Biochemist: The target is a DUF6974 domain-containing protein from Alphaproteobacteria.

Target sequence: MSYNIFTFPSEAQMLLHIKLWEEHFPAMFEKLKEKGCTAYSYNQVWNSPGTFKTSVMYEYESPEAFKACQNVMKEFAAPLMGEIKATGAVIEASRNVIRHSARVS

Starting nanobody: QVQLVESGGGLVQPGGSLRLSCAASGSIFSEKDYGWYRQAPGKQRELVAHINVASITIYADSVKGRFTISRDNAKNTVYLQMNSLKPEDTAVYYCNEWPFVNPFDPYIDEEDVTSWGQGTQVTVSS

Modelled complex:
Amino acid sequence: MSYNIFTFPSEAQMLLHIKLWEEHFPAMFEKLKEKGCTAYSYNQVWNSPGTFKTSVMYEYESPEAFKACQNVMKEFAAPLMGEIKATGAVIEASRNVIRHSARVS
Amino acid sequence: QVQLVESGGGLVQPGGSLRLSCAASGSIFSEKDYGWYRQAPGKQRELVAHINVASITIYADSVKGRFTISRDNAKNTVYLQMNSLKPEDTAVYYCNEWPFVNPFDPYIDEEDVTSWGQGTQVTVSS
């Protein structure tokens, strides 16, 4: 499971990152699930006063699925690199072992 | 043939500053990611900083707030500004190139490095 925090210099740059994500991710996720991505959430952090942050979580069925999804994400990112640069995002990435989880069906 | 040439290392007092430079040739600089690894004697190499094609940056926790990575696509050069240097920062610093690191789910792996510089020594004497 990947967990990434994005920090932005301004609200406008955070909103740009949110817009880019919401515009492009549905099409990207259709391909990611074919490669073994099993869940994602993209979030705006609300309890960080004076800062502008978003986060994303991904679940993958295997290390091989993670690697295959890397290639899909890079393909989608390539034409967007100029717009991604404009967001000024600083990324704190982490990779996690899920110790416990539950969902209400 | 990609070549990465580091410069700007040296001896500095604790609390001092240095600016490392890495000149790249033999690849399309604007399409690649760059970064710095460092290795102290008897220790494993560790990632210090990374900058992607869009100038998005990632730092090791040990250097956050003190080091700044930047790039100049016109000069095919990557910089590491090192401030508030500590004896623990003493190491050989290596410039690195990646073909592309995913900005949606970044994973920076030493195994994905396509080119390494020769290294530049930074010594912070107490």

Structural biologist: Every structure here, and every gain, loss or tie in binding, is a computational estimate rather than a measurement.

Biochemist: Numbering sequentially along each chain, what does Ile58Tyr + Asn102Trp + Tyr107Trp do to the nanobody?

Structural biologist: Predicted binding is much weaker, and the variant cannot be placed reliably. In the parent's CDR3, Asn102 lies against target Gln70, Met73 and Lys74, and Tyr107 against Phe66 and Arg95. Tryptophans may crowd those sites. Ile58, in CDR2, has no stable contact to lose.

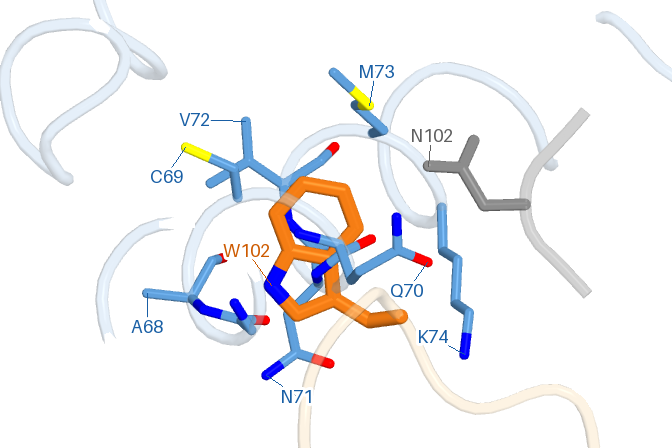
Asn102Trp overlaid on the parent's pose near target Gln70, Met73 and Lys74, with the old side chain gray, the new one orange and target residues blue. These views use one predicted model apiece and draw its polar contacts as dashes; the text goes by what most predictions agree on, which may be fewer bonds.

Biochemist: What about Ile56Leu + Thr57Val + Val101Leu?

Structural biologist: Computed binding is essentially unchanged, so the parent stays. In CDR2, leucine at 56 trades target Ile91 for Ala89, and Val57 grazes Val90 and Ile91, where threonine has no lasting contact. Position 101 in CDR3 stays off the target.

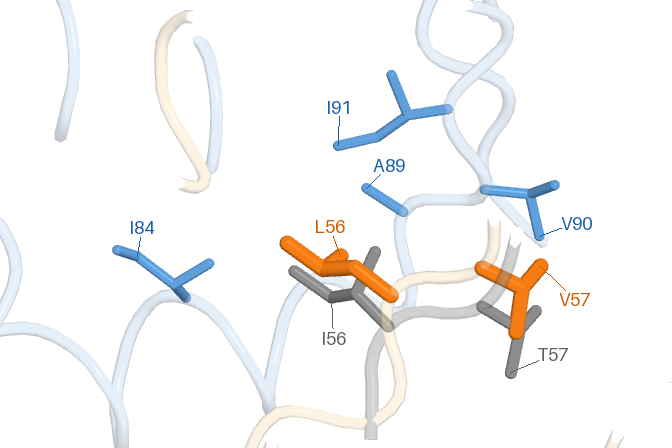
Ile56Leu and Thr57Val beside target Ala89, Val90 and Ile91.

Biochemist: And Asn52Asp + Tyr107Arg?

Structural biologist: The calculation disfavors the pair and yields no trustworthy pose. Arginine replaces the ring lying on target Phe66 and Arg95, and might repel the latter. Asn52 in CDR2 has no steady contact, but a new charge there could matter too.

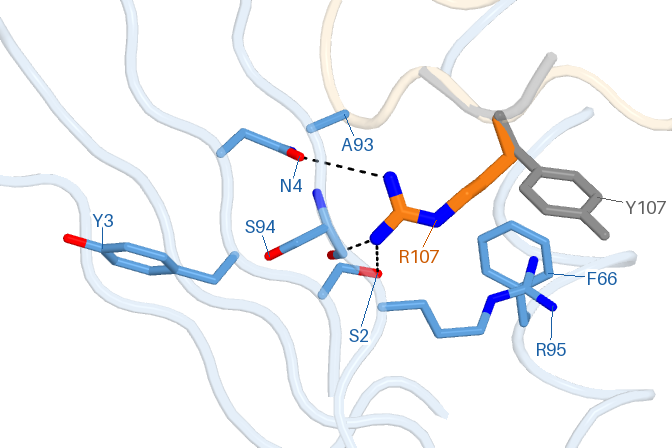
Tyr107Arg near target Phe66 and Arg95.

Biochemist: How does Phe100Glu + Val101Leu + Glu111Lys fare?

Structural biologist: Computed binding goes down, and the pose becomes uncertain. Of these CDR3 residues, only Phe100 engages the target, covering Lys74, Ala77, Ala78 and Met81 along a helix. That largely nonpolar surface probably suits a ring better than a carboxylate, despite the lysine.

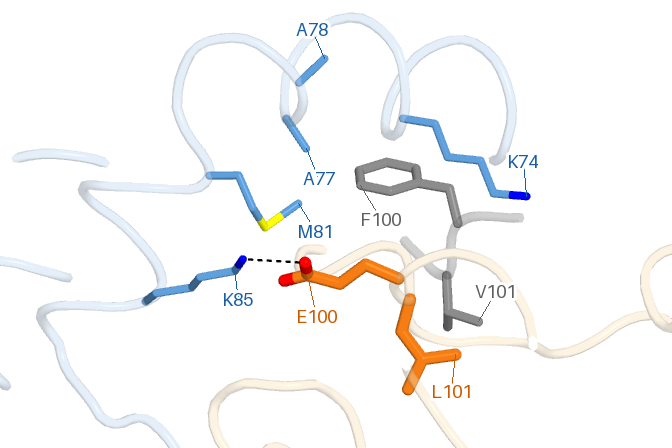
Phe100Glu and Val101Leu near target Lys74, Ala77, Ala78 and Met81.

Biochemist: What happens with Ser55Glu + Thr57Trp + Asp105Tyr?

Structural biologist: Predicted binding is far weaker, with no dependable complex. The parent's Asp105, in CDR3, hydrogen-bonds to target Ser2, Asn4 and Tyr60, makes a backbone hydrogen bond with Gln70, and rests against Tyr58 and Met73. A bulky tyrosine is unlikely to reproduce that network. Neither CDR2 position has a stable contact beforehand.

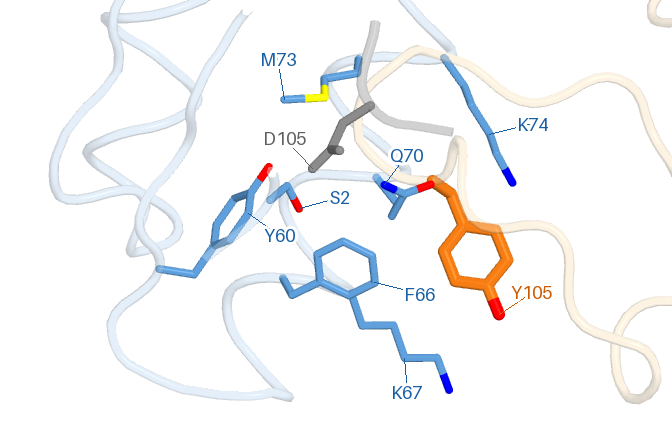
Asp105Tyr superimposed on the parent's pose near target Ser2, Tyr60, Gln70 and Met73.

Biochemist: What comes of Ile58Met + Asn102Leu?

Structural biologist: This pair is disfavored by the calculation, and its placement is unreliable. Leucine is close to asparagine in size, but offers no polar group beside target Gln70 and Lys74. That may be the cost, since the parent's Ile58 has no settled contact.

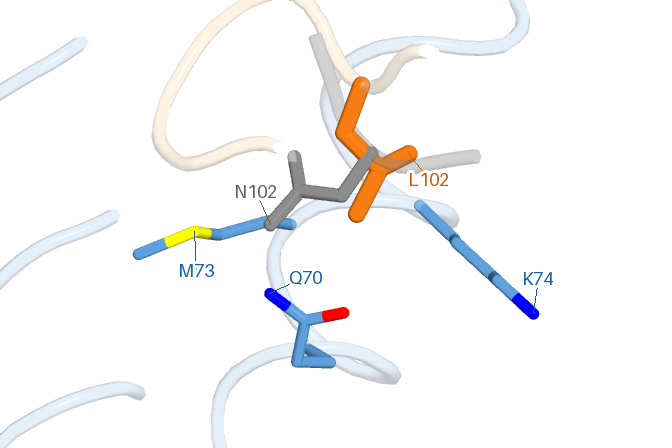
Asn102Leu beside target Gln70, Met73 and Lys74.

Biochemist: And Ile56Met + Ile58Glu + Asp105Asn?

Structural biologist: Computed binding drops sharply, leaving no credible pose. Asparagine keeps aspartate's shape but loses the charge and swaps an acceptor for a donor, which could upset the bonds to target Ser2, Asn4 and Tyr60. The round also alters Ile56, which touches target Ile91, and adds a charge at 58, so the cause isn't isolated.

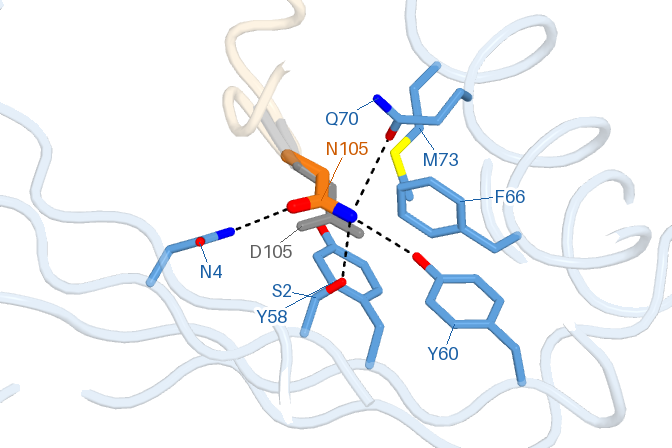
Asp105Asn among target Ser2, Asn4, Tyr58 and Tyr60.

Biochemist: Where does Phe100Asp + Phe104Leu + Tyr107Lys land?

Structural biologist: Predicted binding is weaker, and the docking is uncertain. These substitutions strip aromatic rings from CDR3. Phe104 sits among target Trp21, Met28, Met73, Phe76 and Ala77, with a backbone hydrogen bond to Tyr58, and leucine may underfill that hydrophobic pocket. Charges at 100 and 107 probably sacrifice packing as well.

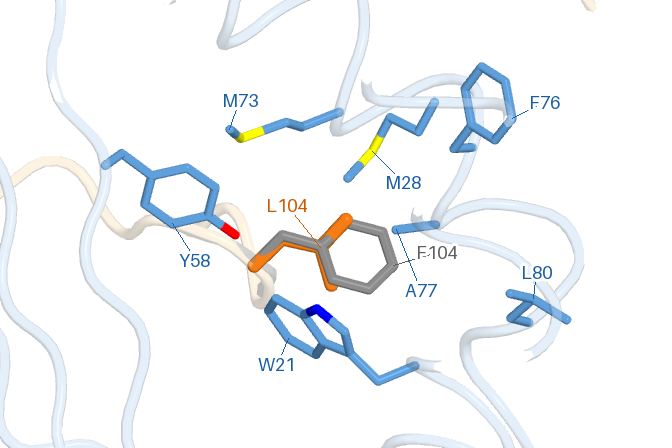
Phe104Leu among target Trp21, Met28, Met73 and Phe76.

Biochemist: What about Thr57Pro + Asp105His + Tyr107Arg?

Structural biologist: The calculation strongly disfavors it and cannot settle on a pose. Histidine is a larger, ring-shaped substitute in the polar site formed by target Ser2, Asn4 and Tyr60, and arginine again removes the ring from Phe66. Proline could also distort CDR2.

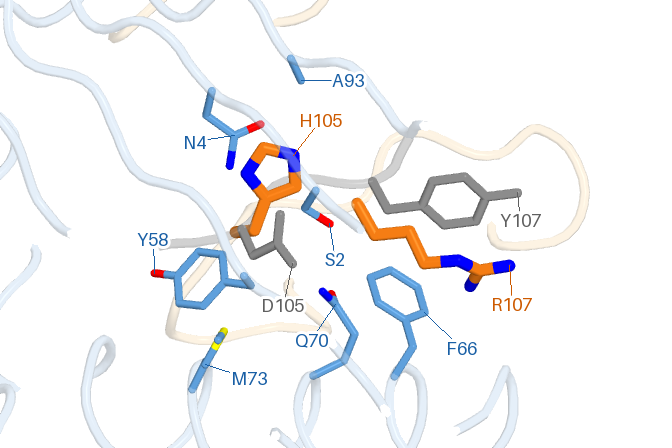
Asp105His and Tyr107Arg laid onto the parent's pose near target Ser2, Asn4 and Phe66.

Biochemist: How does Ile56Leu + Thr57Ala + Val101Leu compare?

Structural biologist: Predicted binding is about level, and the starting design remains the parent. Leu56 only brushes target Ile91, positions 57 and 101 still lack steady contacts, and the nanobody's Phe100 slips off target Ala77. This suggests that threonine at 57 contributes little.

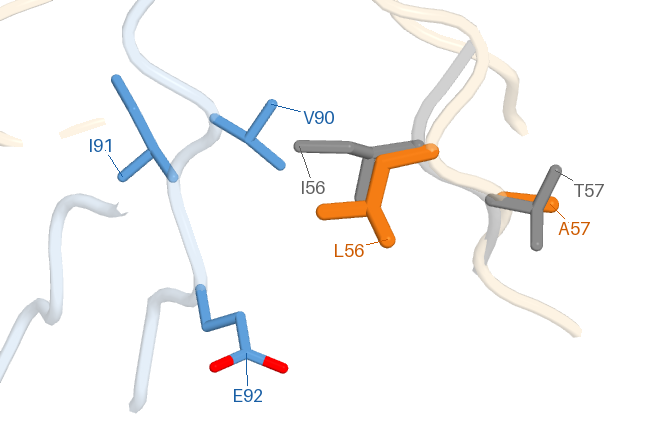
Ile56Leu and Thr57Ala near target Val90, Ile91 and Glu92, with the parent laid onto the new pose.

Biochemist: And Ile56Leu + Phe100Leu + Pro106Phe?

Structural biologist: Computed binding goes down, with no reliable placement. Leu56 appears in both ties, so suspicion falls on CDR3. Leucine at 100 offers the target helix less surface, while phenylalanine replaces a compact proline that lies on target Ile91 and Ala93 and may shape the loop.

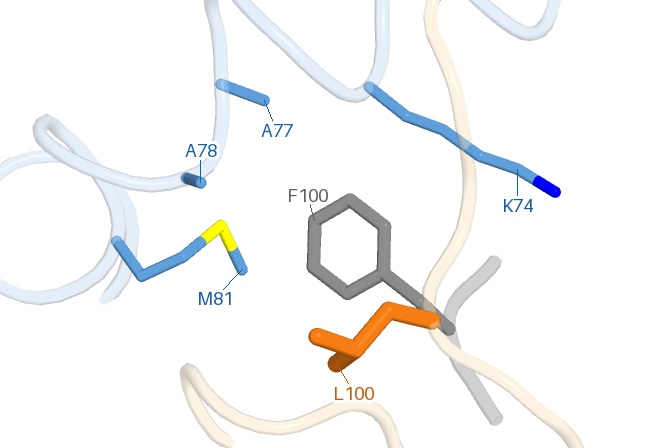
Phe100Leu overlaid on the parent's pose by target Lys74, Ala77, Ala78 and Met81.

Biochemist: What does Ile56Phe + Thr57Val + Phe100Tyr do?

Structural biologist: Predicted binding is stronger, and this becomes the parent. Phe56 keeps the contact with target Ile91, while Val57 now pairs backbone to backbone with Ala89 and Ile91 and leans on Val90. Tyr100 keeps target Lys74 and Met81, gives up the alanines and gains a backbone hydrogen bond with Lys74. Elsewhere, framework Lys64 reaches target Glu92, and the nanobody's Pro103 leaves Met81.

The pairing of CDR2 along the target strand plausibly helps. Val57 also appears in an earlier tie without that pairing, so it seems to depend on its companions.

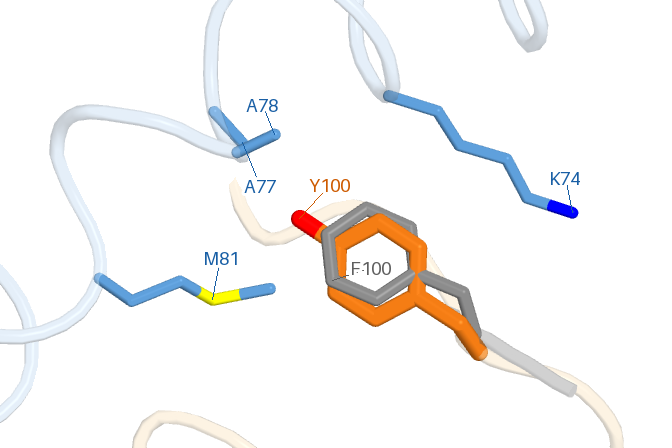
Phe100Tyr beside target Lys74, Ala77, Ala78 and Met81.

Biochemist: What happens with Tyr100Asp + Asp105Glu?

Structural biologist: Predicted binding is much weaker, and no convincing pose remains. Glutamate keeps the charge at 105, but its extra methylene may push the carboxylate out of register with target Ser2, Asn4 and Tyr60. Asp100 simultaneously removes the ring from target Lys74 and Met81.

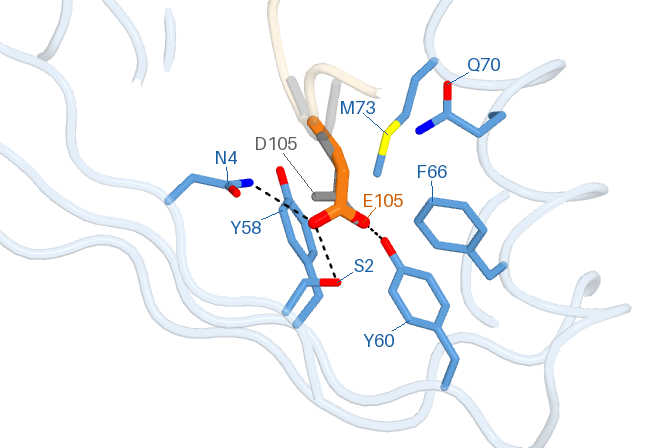
Asp105Glu near target Ser2, Asn4 and Tyr60.

Biochemist: And Ala54Pro + Ser55Gln + Tyr100Phe?

Structural biologist: The calculation has no real preference, so the parent is kept. In CDR2, Ala54 rests on target Met81 and Ile84, and Ser55 on Lys85; their replacements merely skim Ala89 and Val90. Val57 loses target Val90 and its backbone bond to Ile91, and Val53 leaves Met81.

CDR3 may compensate. Phe100 drops the bond to target Lys74 but adds Ala78, Pro103 and Pro106 pick up target Met81 and Ala93 respectively, and Asp109 forms a salt bridge with target Lys67.

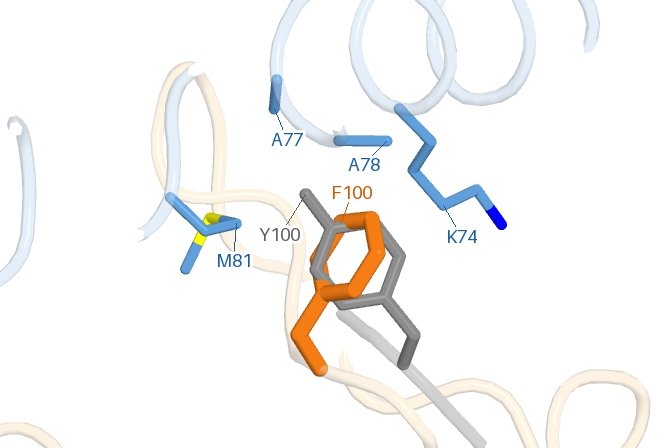
Tyr100Phe against target Lys74, Ala78 and Met81.

Biochemist: What about Ser55Glu + Trp98Arg + Pro99Glu?

Structural biologist: Computed binding goes up, and all three are carried forward. Glu55 keeps serine's packing on target Lys85 and adds a salt bridge, the most visible explanation. In CDR3, position 98 stays off the target and Glu99 just reaches Lys74, though either could act through loop shape. The earlier loss involving Glu55 probably reflects the accompanying substitutions or the different parent.

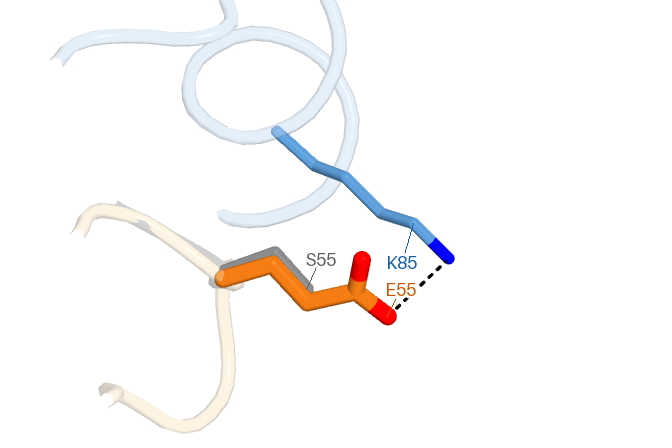
Ser55Glu beside target Lys85.

Biochemist: How does Ile58Met + Glu111Lys fare?

Structural biologist: The calculation favors it, making this the new parent. Ile58 by now touches target Ile91, and methionine does the same, while position 111 has no steady contact either way. A flexible methionine might fit better, but the contacts don't explain the gain. Both substitutions appear earlier in losing combinations, so a loss need not implicate every member.

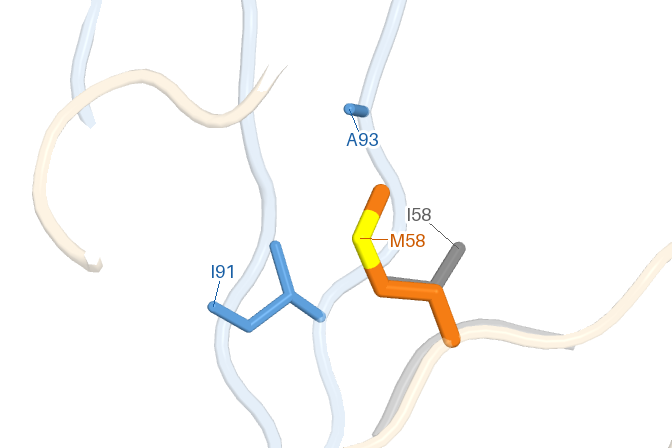
Ile58Met near target Ile91 and Ala93.

Biochemist: And Val57Ile + Asp105Phe?

Structural biologist: Computed binding falls steeply, and the pose is no longer reliable. Isoleucine is a modest enlargement beside target Val90, whereas phenylalanine cannot make any of aspartate's side-chain hydrogen bonds to target Ser2, Asn4 and Tyr60. Position 105 is the likelier cause, as every round that changes it shows a large predicted loss.

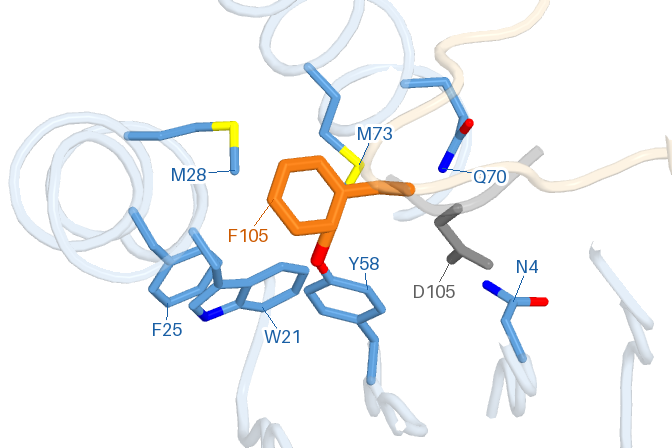
Asp105Phe near target Asn4, Tyr58, Gln70 and Met73.

Biochemist: What does Glu55Asp + Phe56Met + Val101Leu give?

Structural biologist: Predicted binding is weaker, though the contacts don't show why. Asp55 retains the salt bridge to target Lys85, Met56 still lies on Ala89 and Ile91, and position 101 remains clear of the target. The shorter acid or the missing ring may simply fit less well.

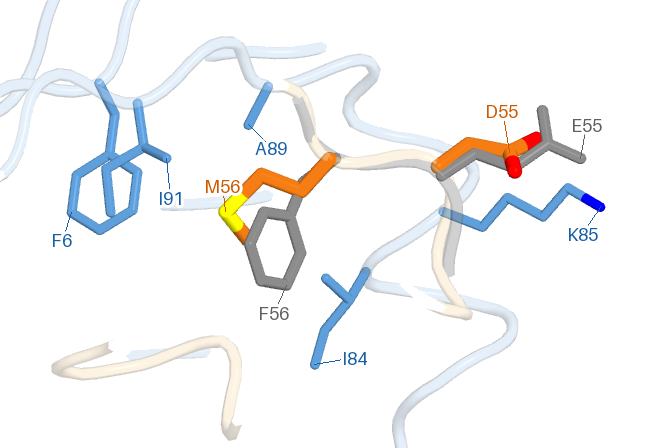
Phe56Met and Glu55Asp near target Lys85, Ala89 and Ile91.

Biochemist: What about Phe56Ile + Val57Thr + Tyr100Phe?

Structural biologist: Computed binding goes down, so the parent stays. Ile56 adds target Ile84 to Ala89 and Ile91, but Thr57 keeps only the backbone bond to Ile91, losing the one to Ala89 and the packing on Val90. Phe100 gains target Ala77 and loses its bond to Lys74. Reverting this trio loosens the strand pairing, supporting its value as a group.

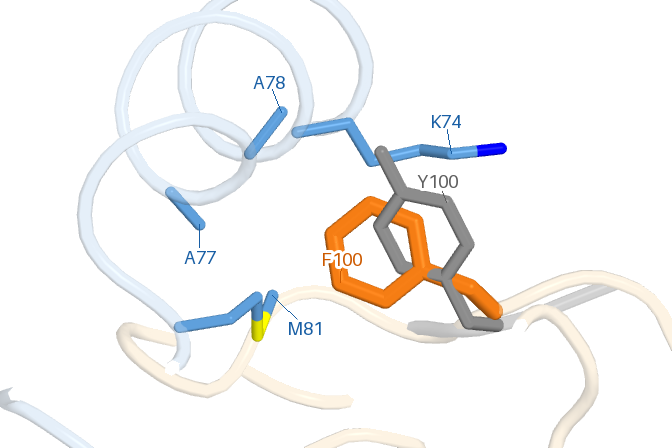
Tyr100Phe beside target Lys74, Ala77 and Met81.

Biochemist: Which design comes out best overall?

Structural biologist: The one carrying Ser55Glu + Ile56Phe + Thr57Val + Ile58Met + Trp98Arg + Pro99Glu + Phe100Tyr + Glu111Lys. Its predicted binding is far stronger than the starting nanobody's, and its interface is modelled with confidence.

Final sequence: QVQLVESGGGLVQPGGSLRLSCAASGSIFSEKDYGWYRQAPGKQRELVAHINVAEFVMYADSVKGRFTISRDNAKNTVYLQMNSLKPEDTAVYYCNEREYVNPFDPYIDEKDVTSWGQGTQVTVSS

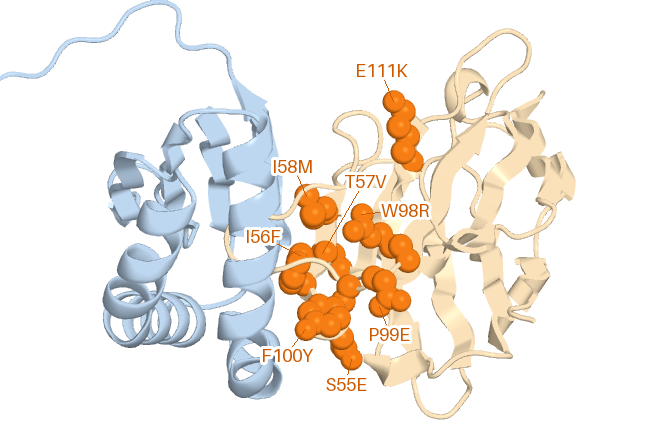
The whole final complex, with the target pale blue, the nanobody pale orange and side chains that differ from the start as orange spheres.

Biochemist: So what does this target want from a binder?

Structural biologist: The predictions favor a CDR3 anchor with Asp105 bonded to target Ser2, Asn4 and Tyr60, and Phe104 in the hydrophobic pocket around Trp21, Met28 and Phe76. Around it they favor an aromatic at 100 on target Lys74 and Met81, a small polar Asn102 bonded to Gln70, compact prolines at 103 and 106, and Tyr107 against Phe66 and Arg95.

In CDR2 they favor hydrophobic Phe56, Val57 and Met58 along target Ala89 to Ile91, with backbone pairing at 57. Glu55 meets target Lys85, and framework Lys64 forms a salt bridge with Glu92. Val53 and Ala54 add packing on target Met81, and Tyr59 on Val90.

They disfavor designs that replace Asp105, even with asparagine or glutamate, put an acid at 100, make 102 hydrophobic, shrink 104, enlarge 106 or put a positive charge at 107. Every round combines substitutions, so these preferences for single positions remain inferences.